Client: The target is a bacterial stress-response A/B barrel domain-containing protein.

Target sequence: MLETGPVGKVRNACKRCKIGLEMLVHIVCWKYTPETTPAQREEHIARLRVLPNIIPNIVSFEVGADVLHLERSFDTGLVVKYPDRADLDLYTDHPEHQKVAALGKEIADKVVSVDFFV

Starting binder: SEERRRIERLMRRLAALLRRARRSPVDMSKAVLQLQYEIRDLLRRYGTDDLIKRFAPLVPRIKAYVARRRAIRAAAAGGSGGSSAARRAAAQ

Predicted structure:
């Protein structure tokens, strides 16, 4: 399913359509409670980092602590890429992810996310 | 250009990987997906219409392979248990 267009120029939306293969991006940010210790933050990140070793079909997985410390900043961020919605659902429903998610819920005041195709 | 040659090399590698993956009992889905993502990133930045047209036939092959491996894993997991329709926890 290829479109014709000007030679050497492809717009972002047109490039995704022309390639015909989308990827699902999953972004999560946590803001921890004041009572959450640095050790708990480190444990949470470490347990998240194990998940791509045990959950299949993750294209890329990045997680880390915020470095800017702005008023609008959260404390930890996650970016994951999957081939499609079914693989996000597999991750979401995986027992090992659910254990880490329970920890995140316990130690965070706020969790936000966005999921979009690229 | 150097970017064009790199894209062409990676497309050849992906085609070869897909051929080997069909014959192999090993699940190569991660390798296939990572390689196609690298190619897509380069095509987004440096792609031309002719390179995109050359990549297009690989897309259905990638999708078919991943779907087949997904089905194999589902079958190996022993079919359906009564899965709960429990409220989905936010993916984290």
């Amino acid at each position: 399913m290829l479109e014709t267009g000007p030679v050497g120029k492809v717009r972002n939306a047109c490039k995704r359509c022309k390639i015909g293969l989308e990827m699902l991006v999953h972004i999560v940010c946590w803001k921890y409670t004041p009572e959450t210790t640095p050790a708990q933050r480190e444990e949470h990140i470490a347990r998240l980092r194990v998940l791509p070793n045990i959950i299949p079909n993750i294209v890329s997985f990045e997680v880390g602590a915020d470095v800017l410390h702005l008023e609008r900043s959260f404390d930890t961020g996650l970016v994951v890429k999957y081939p499609d919605r079914a693989d996000l659902d597999l991750y979401t429903d995986h027992p090992e992810h659910q254990k880490v998610a329970a920890l995140g819920k316990e130690i965070a005041d706020k969790v936000v996310s966005v999921d979009f195709f690229v | 250009s150097e970017e064009r040659r790199r894209i062409e090399r990676l497309m050849r590698r992906l085609a070869a990987l897909l051929r080997r993956a069909r014959r192999s009992p090993v699940d190569m889905s991660k390798a296939v997906l990572q390689l196609q993502y690298e190619i897509r990133d380069l095509l987004r930045r440096y792609g031309t219409d002719d390179l995109i047209k050359r990549f297009a036939p690989l897309v259905p092959r990638i999708k078919a392979y991943v779907a087949r491996r997904r089905a194999i894993r589902a079958a190996a997991a022993g079919g359906s248990g009564g899965s709960s329709a429990a409220r989905r926890a936010a993916a984290q």

Consultant: All structures and mutation effects here are computed predictions, not measurements.

Client: What does L33K do to the binder?

Consultant: L33, on helix 2, rests against the target's N57, V59 and P83. With lysine there, predicted affinity decreases, so the starting design remains the current lead. The variant has no reliable pose, but a charge is probably unwelcome beside valine and proline.

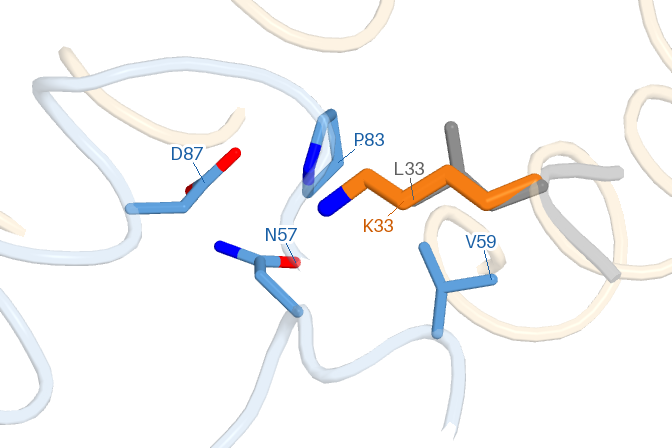
L33K with target residues N57, V59, P83 and D87, showing the old side chain in gray, the new in orange and the target's residues in blue. The close-ups each come from a single predicted structure, whose polar contacts are dashed; the discussion ignores those that don't recur across predictions.

Client: And L43D, further along that helix?

Consultant: L43 only grazes the target's K15 and I19. Predicted affinity decreases, and leucine stays. The new contacts are uncertain, though aspartate may weaken the helix or sit poorly near the nonpolar target I19.

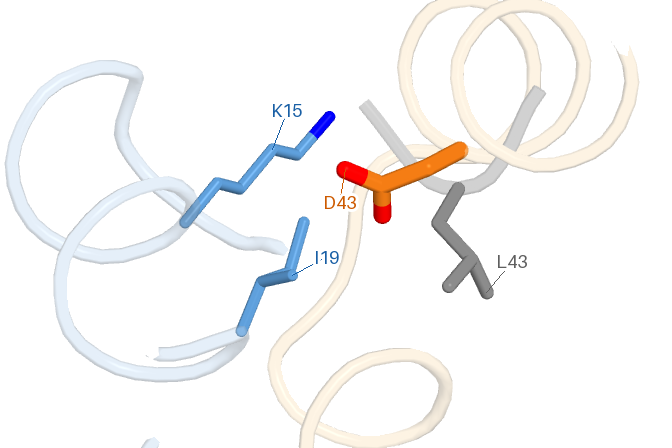
L43D laid onto the earlier design's pose, beside target K15 and I19.

Client: What about D49E?

Consultant: D49, on helix 3, forms a salt bridge with target K18. Predicted affinity is about the same, so the current lead stands. E49 has no steady partner, while binder I52 picks up target I19. The bridge may be dispensable, or the added packing may offset its loss.

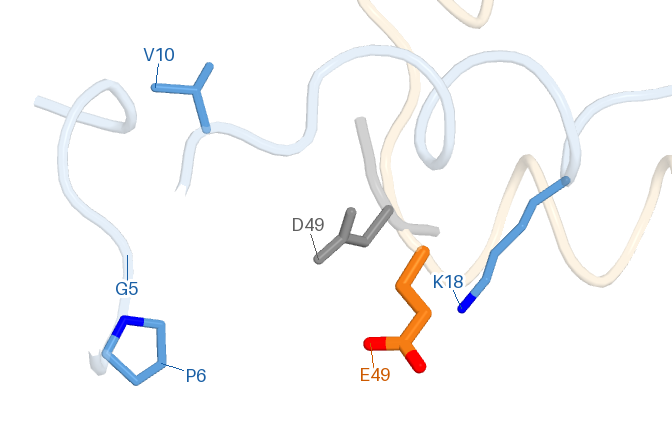
D49E with target G5, P6, V10 and K18.

Client: How do R40H and R70M fare together?

Consultant: R40 lies against the target's I19 and L21 and hydrogen-bonds to the backbone of its L21 and V118. R70 forms salt bridges with target D84 and D87. There is little change in predicted affinity, and neither mutation is kept.

H40 retains the bond to target L21 and packs against L21 and V118, while M70 meets target N57. Binder I52 gains target I19, and binder K63 loses its packing with target L21. New packing may roughly balance the lost polar contacts.

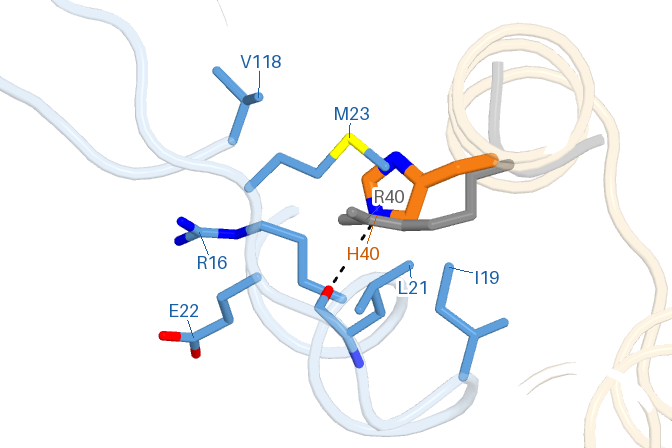
R40H with target residues including I19, L21 and V118.

Client: Suppose a variant combines R44W, D49Q, I52Y and V59F.

Consultant: R44 makes a backbone hydrogen bond to target K15, D49 and I52 both engage target K18, and the binder's V59 covers target G20 and L21. This set decreases predicted affinity and is dropped. No dependable pose emerges. Three new aromatic rings might crowd this stretch of the target, but no single mutation can be blamed.

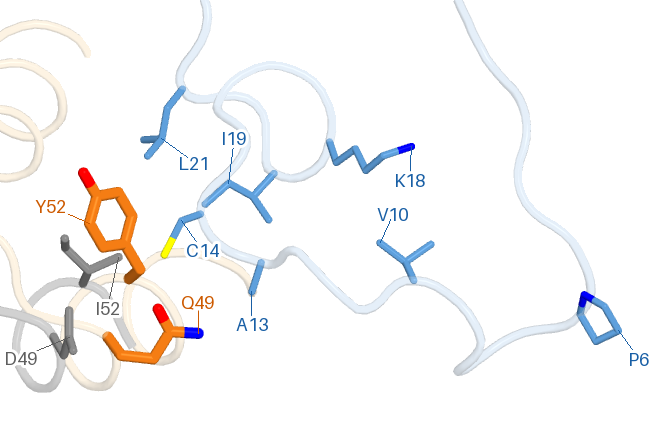
I52Y and D49Q with target residues including C14, K18 and I19.

Client: What happens with R44V, R45E, V59A and A90L?

Consultant: Binder R44 and V59 have the contacts just described, R45 brushes target K15, and A90, in the binder's tail, brushes target H97. Predicted affinity increases, making this variant the current lead.

V44 packs against target R16 and A59 against target L21. E45 still only skims target K15, as binder L90 does target T92 and H97. Binder Y37 trades target K81 for a hydrogen bond to the backbone of target E22. Binder R40 gains target R16 and I52 gains target I19, while L33 loses the target's V59. The benefit may come from this broader resettling, and no mutation can be credited alone.

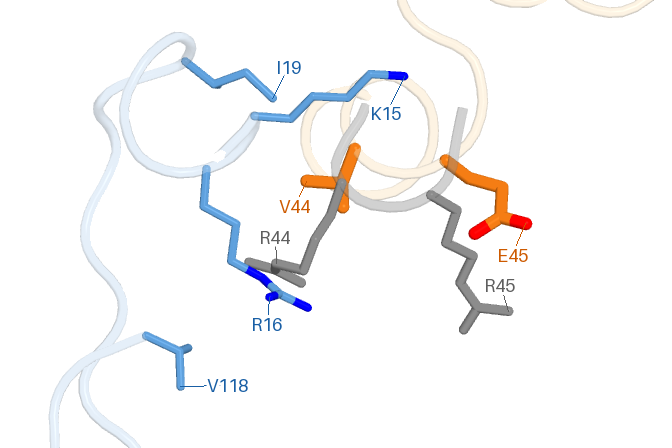
R44V and R45E with target K15, R16, I19 and V118.

Client: On that background, what about Q36F, F55D, R70M and A91Y?

Consultant: Q36 touches target L21, F55 covers target I19 and L21, R70 pairs with target D84 and D87, and A91 sits against target Y91 and T92. The result is a decrease in predicted affinity, so the current lead holds. The binder cannot be placed with confidence. F55D is a plausible suspect because it brings a charge to a hydrophobic patch, but its effect is not isolated.

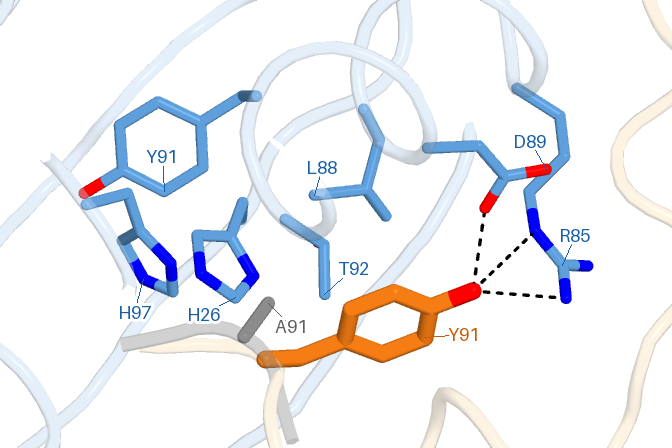
A91Y with target residues including H26, Y91, T92 and H97.

Client: And K30Q with K53R?

Consultant: K30 hydrogen-bonds to the backbone of target P52, and K53 has no lasting target contact. Predicted affinity hardly moves, and the pair is not carried forward. Q30 bonds instead to the backbone of target N57 and I58, R53 remains unengaged, and binder R40 loses its packing with target R16. It looks like an even trade of polar contacts.

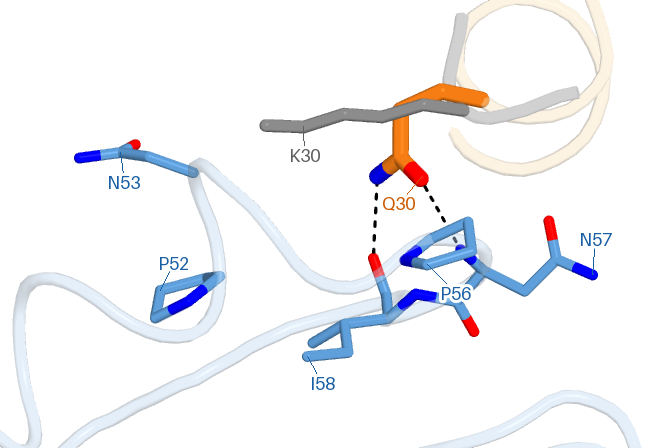
K30Q with target P52, N53, P56, N57 and I58.

Client: How about R40K with R73N?

Consultant: R40 packs against target L21 and the like-charged R16, and bonds to the target backbone at L21 and V118. R73 leans on target P56. Here predicted affinity decreases, so both arginines stay. The pose is too uncertain to read. Lysine may fail to reproduce arginine's spread of hydrogen bonds, though the variant with histidine tolerates losing one. The shorter N73 could equally be responsible.

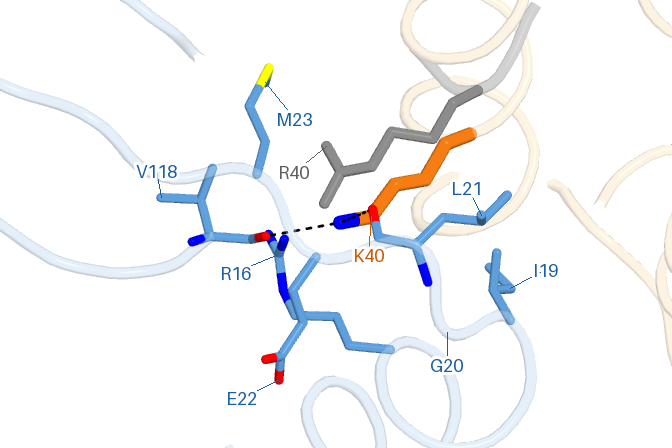
R40K with target residues including R16, L21 and V118.

Client: What does Q36G do alone?

Consultant: Q36, on helix 2, lies against target L21. Predicted affinity increases greatly, and this variant becomes the current lead.

G36 scarcely reaches that leucine, but other binder residues gain contacts: Y37 with target E22, I52 with target K15, and L43 through a backbone hydrogen bond to the same lysine. R40 stops packing against target R16. Glycine usually costs helix stability, so the likely explanation is that removing the side chain lets the helix seat better. A residue can touch the target and still be in the way.

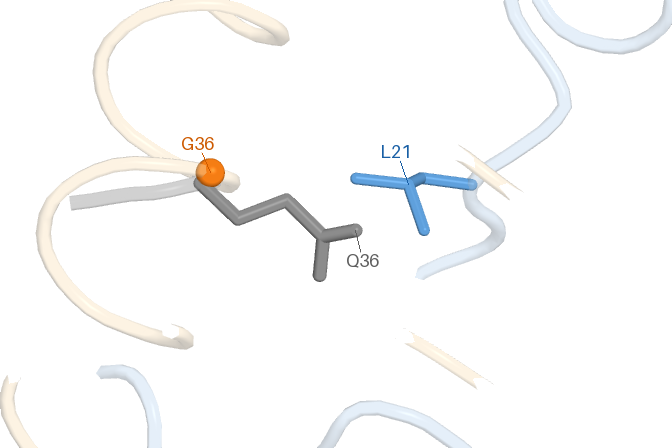
Q36G beside target L21.

Client: What if V44R and A59V restore those two starting residues?

Consultant: In the current lead, V44 makes a backbone hydrogen bond to target K15 and touches target R16, while A59 meets target G20 and L21. The pair increases predicted affinity, and both join the current lead.

R44 keeps valine's contacts and adds target I19, despite the nearby positive charge of target R16. Binder V59 rests on target L21. Binder L33 loses target N57, and Y37 loses packing with target E22 and P83. The larger side chains may fill the space around target I19 and L21 better. Their earlier replacement within a favorable set does not show that it helped.

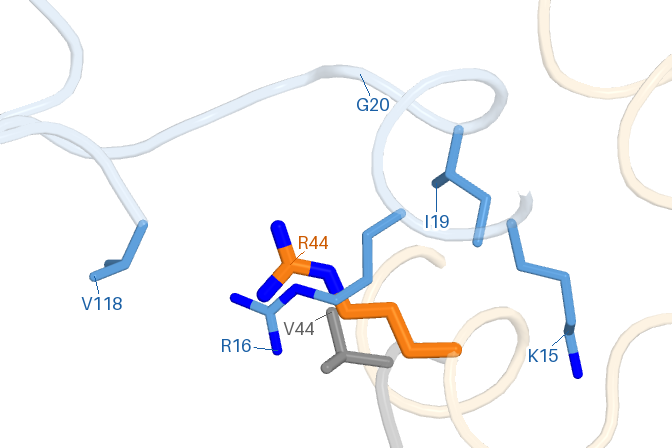
V44R with target K15, R16, I19, G20 and V118.

Client: What comes of S29Y, G47W, I62T and R73V?

Consultant: S29 lightly touches target N57, and G47, in a loop, makes a backbone hydrogen bond to target K15. I62 contacts target L21, and R73 target P56. Predicted affinity decreases, and none is kept.

W47 spreads over target K15, K18 and I19, and the other three keep their partners, but the pose shifts. Binder V66 and R69 gain target P83 and N57, respectively, while L43 loses its bond to target K15 and I52 loses target K15 and K18. The tryptophan may displace useful contacts, although the other mutations could contribute.

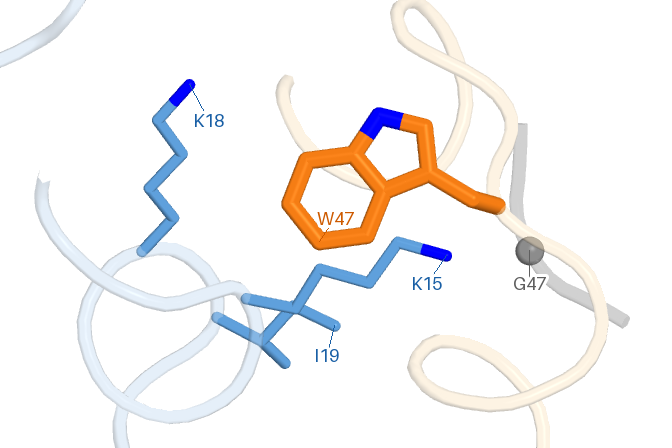
G47W with target K15, K18 and I19.

Client: And L33Y with Y37K?

Consultant: L33 sits on target P83. Y37 covers the target's L21, M23 and V59 and hydrogen-bonds to its E22 backbone. Predicted affinity decreases sharply, leaving the current lead in place.

Y33 takes over those partners of Y37 and also bonds to the backbone of target P83, while K37 touches only target M23. Binder Q34 and V66 gain contacts, but G47 loses its bond to target K15. Lysine probably suits this hydrophobic patch poorly, and a tyrosine supplied from another position apparently cannot compensate.

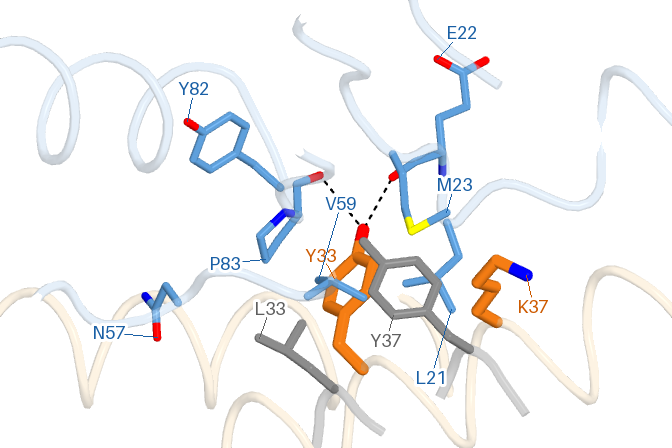
L33Y and Y37K with target residues including L21, E22, M23, V59 and P83.

Client: What about Y37Q, R40M, I52M and R73K?

Consultant: Y37 occupies that same patch, R40 packs against target I19 and L21 while bonding to the target backbone, I52 spans target K15, K18 and I19, and R73 meets target P56. There is a large decrease in predicted affinity, and the set is discarded. No trustworthy pose is available, but losing both the aromatic ring and the hydrogen-bonding group of R40 is a likely cause.

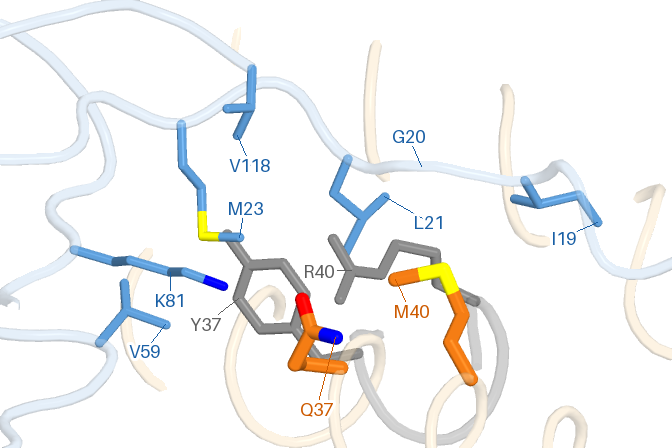
R40M and Y37Q with target residues including I19, L21, M23, V59 and V118.

Client: How does a variant with V26G, L43M, I52R and A91R compare?

Consultant: V26 has no stable target contact. L43 touches target I19 and makes a backbone bond to target K15, I52 lies across target K15, K18 and I19, and A91 touches target T92. Predicted affinity decreases, so the current lead is unchanged.

The binder shifts, with M43 and R52 packing only against target I19, G26 and R91 unengaged, and G47 losing its bond to target K15. R52 also brings a positive charge close to that lysine, so repulsion may add to the lost packing.

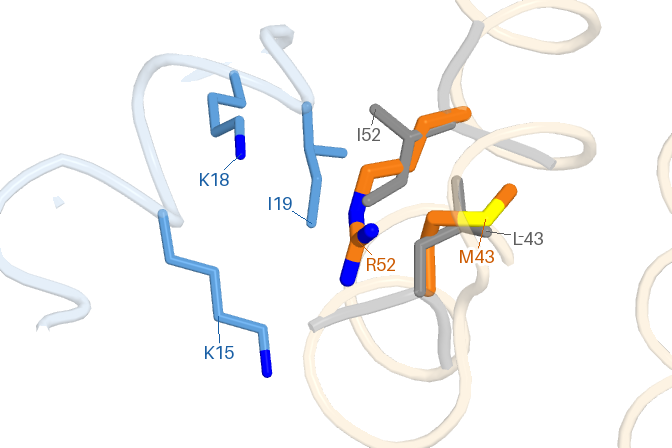
I52R and L43M with target K15, K18 and I19.

Client: And E45R?

Consultant: E45 makes only glancing contact with target K15. Predicted affinity is essentially unchanged, and glutamate stays. R45 is just as peripheral, which probably explains why reversing the charge matters so little.

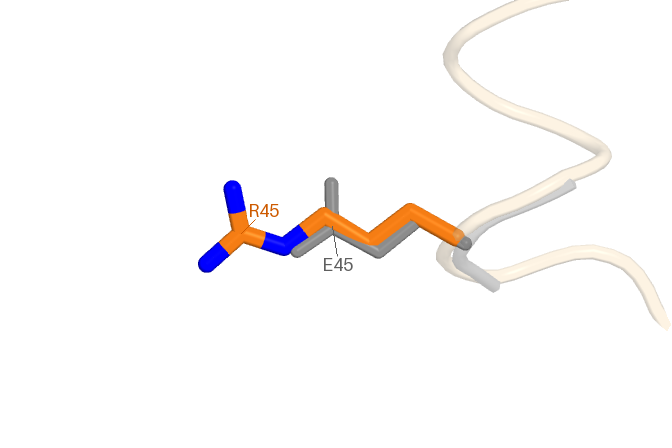
E45R, with no target residue close enough to be drawn.

Client: Which design ranks best overall?

Consultant: The current lead, which differs from the start by Q36G, R45E and A90L. It has a confidently modelled interface and far higher predicted affinity. Q36G has the clearest support, R45E appears neutral, and A90L is never assessed alone.

Its sequence is: SEERRRIERLMRRLAALLRRARRSPVDMSKAVLQLGYEIRDLLREYGTDDLIKRFAPLVPRIKAYVARRRAIRAAAAGGSGGSSAARRALAQ

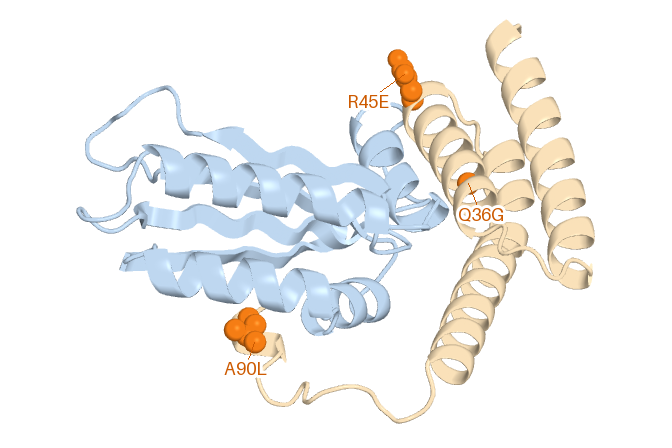
The whole final complex, with the target pale blue, the binder pale orange and side chains that differ from the start as orange spheres.

Client: So what does this target want from a binder?

Consultant: The predictions favor nonpolar cover for the target's I19, L21 and M23, supplied by binder Y37, L43, I52, F55, V59 and I62, with L33 against target P83. They favor glycine over glutamine at position 36, apparently to leave room. Hydrogen bonds surround this core: binder Y37 and R40 reach the target backbone, while the backbone at binder positions 43, 44 and 47 engages target K15. With G36 present, binder R44 and V59 together are preferred to smaller residues.

The salt bridges from binder D49 and R70 seem more negotiable, and positions 30, 45 and 53 tolerate the polar swaps tried. Binder Q92 contacts target W30, but its importance is untested. The predictions argue against lysine at 33 and aspartate at 43 and, less certainly because the mutations come in groups, against charges at 37, 52 or 55 and bulky rings at 47 or 52.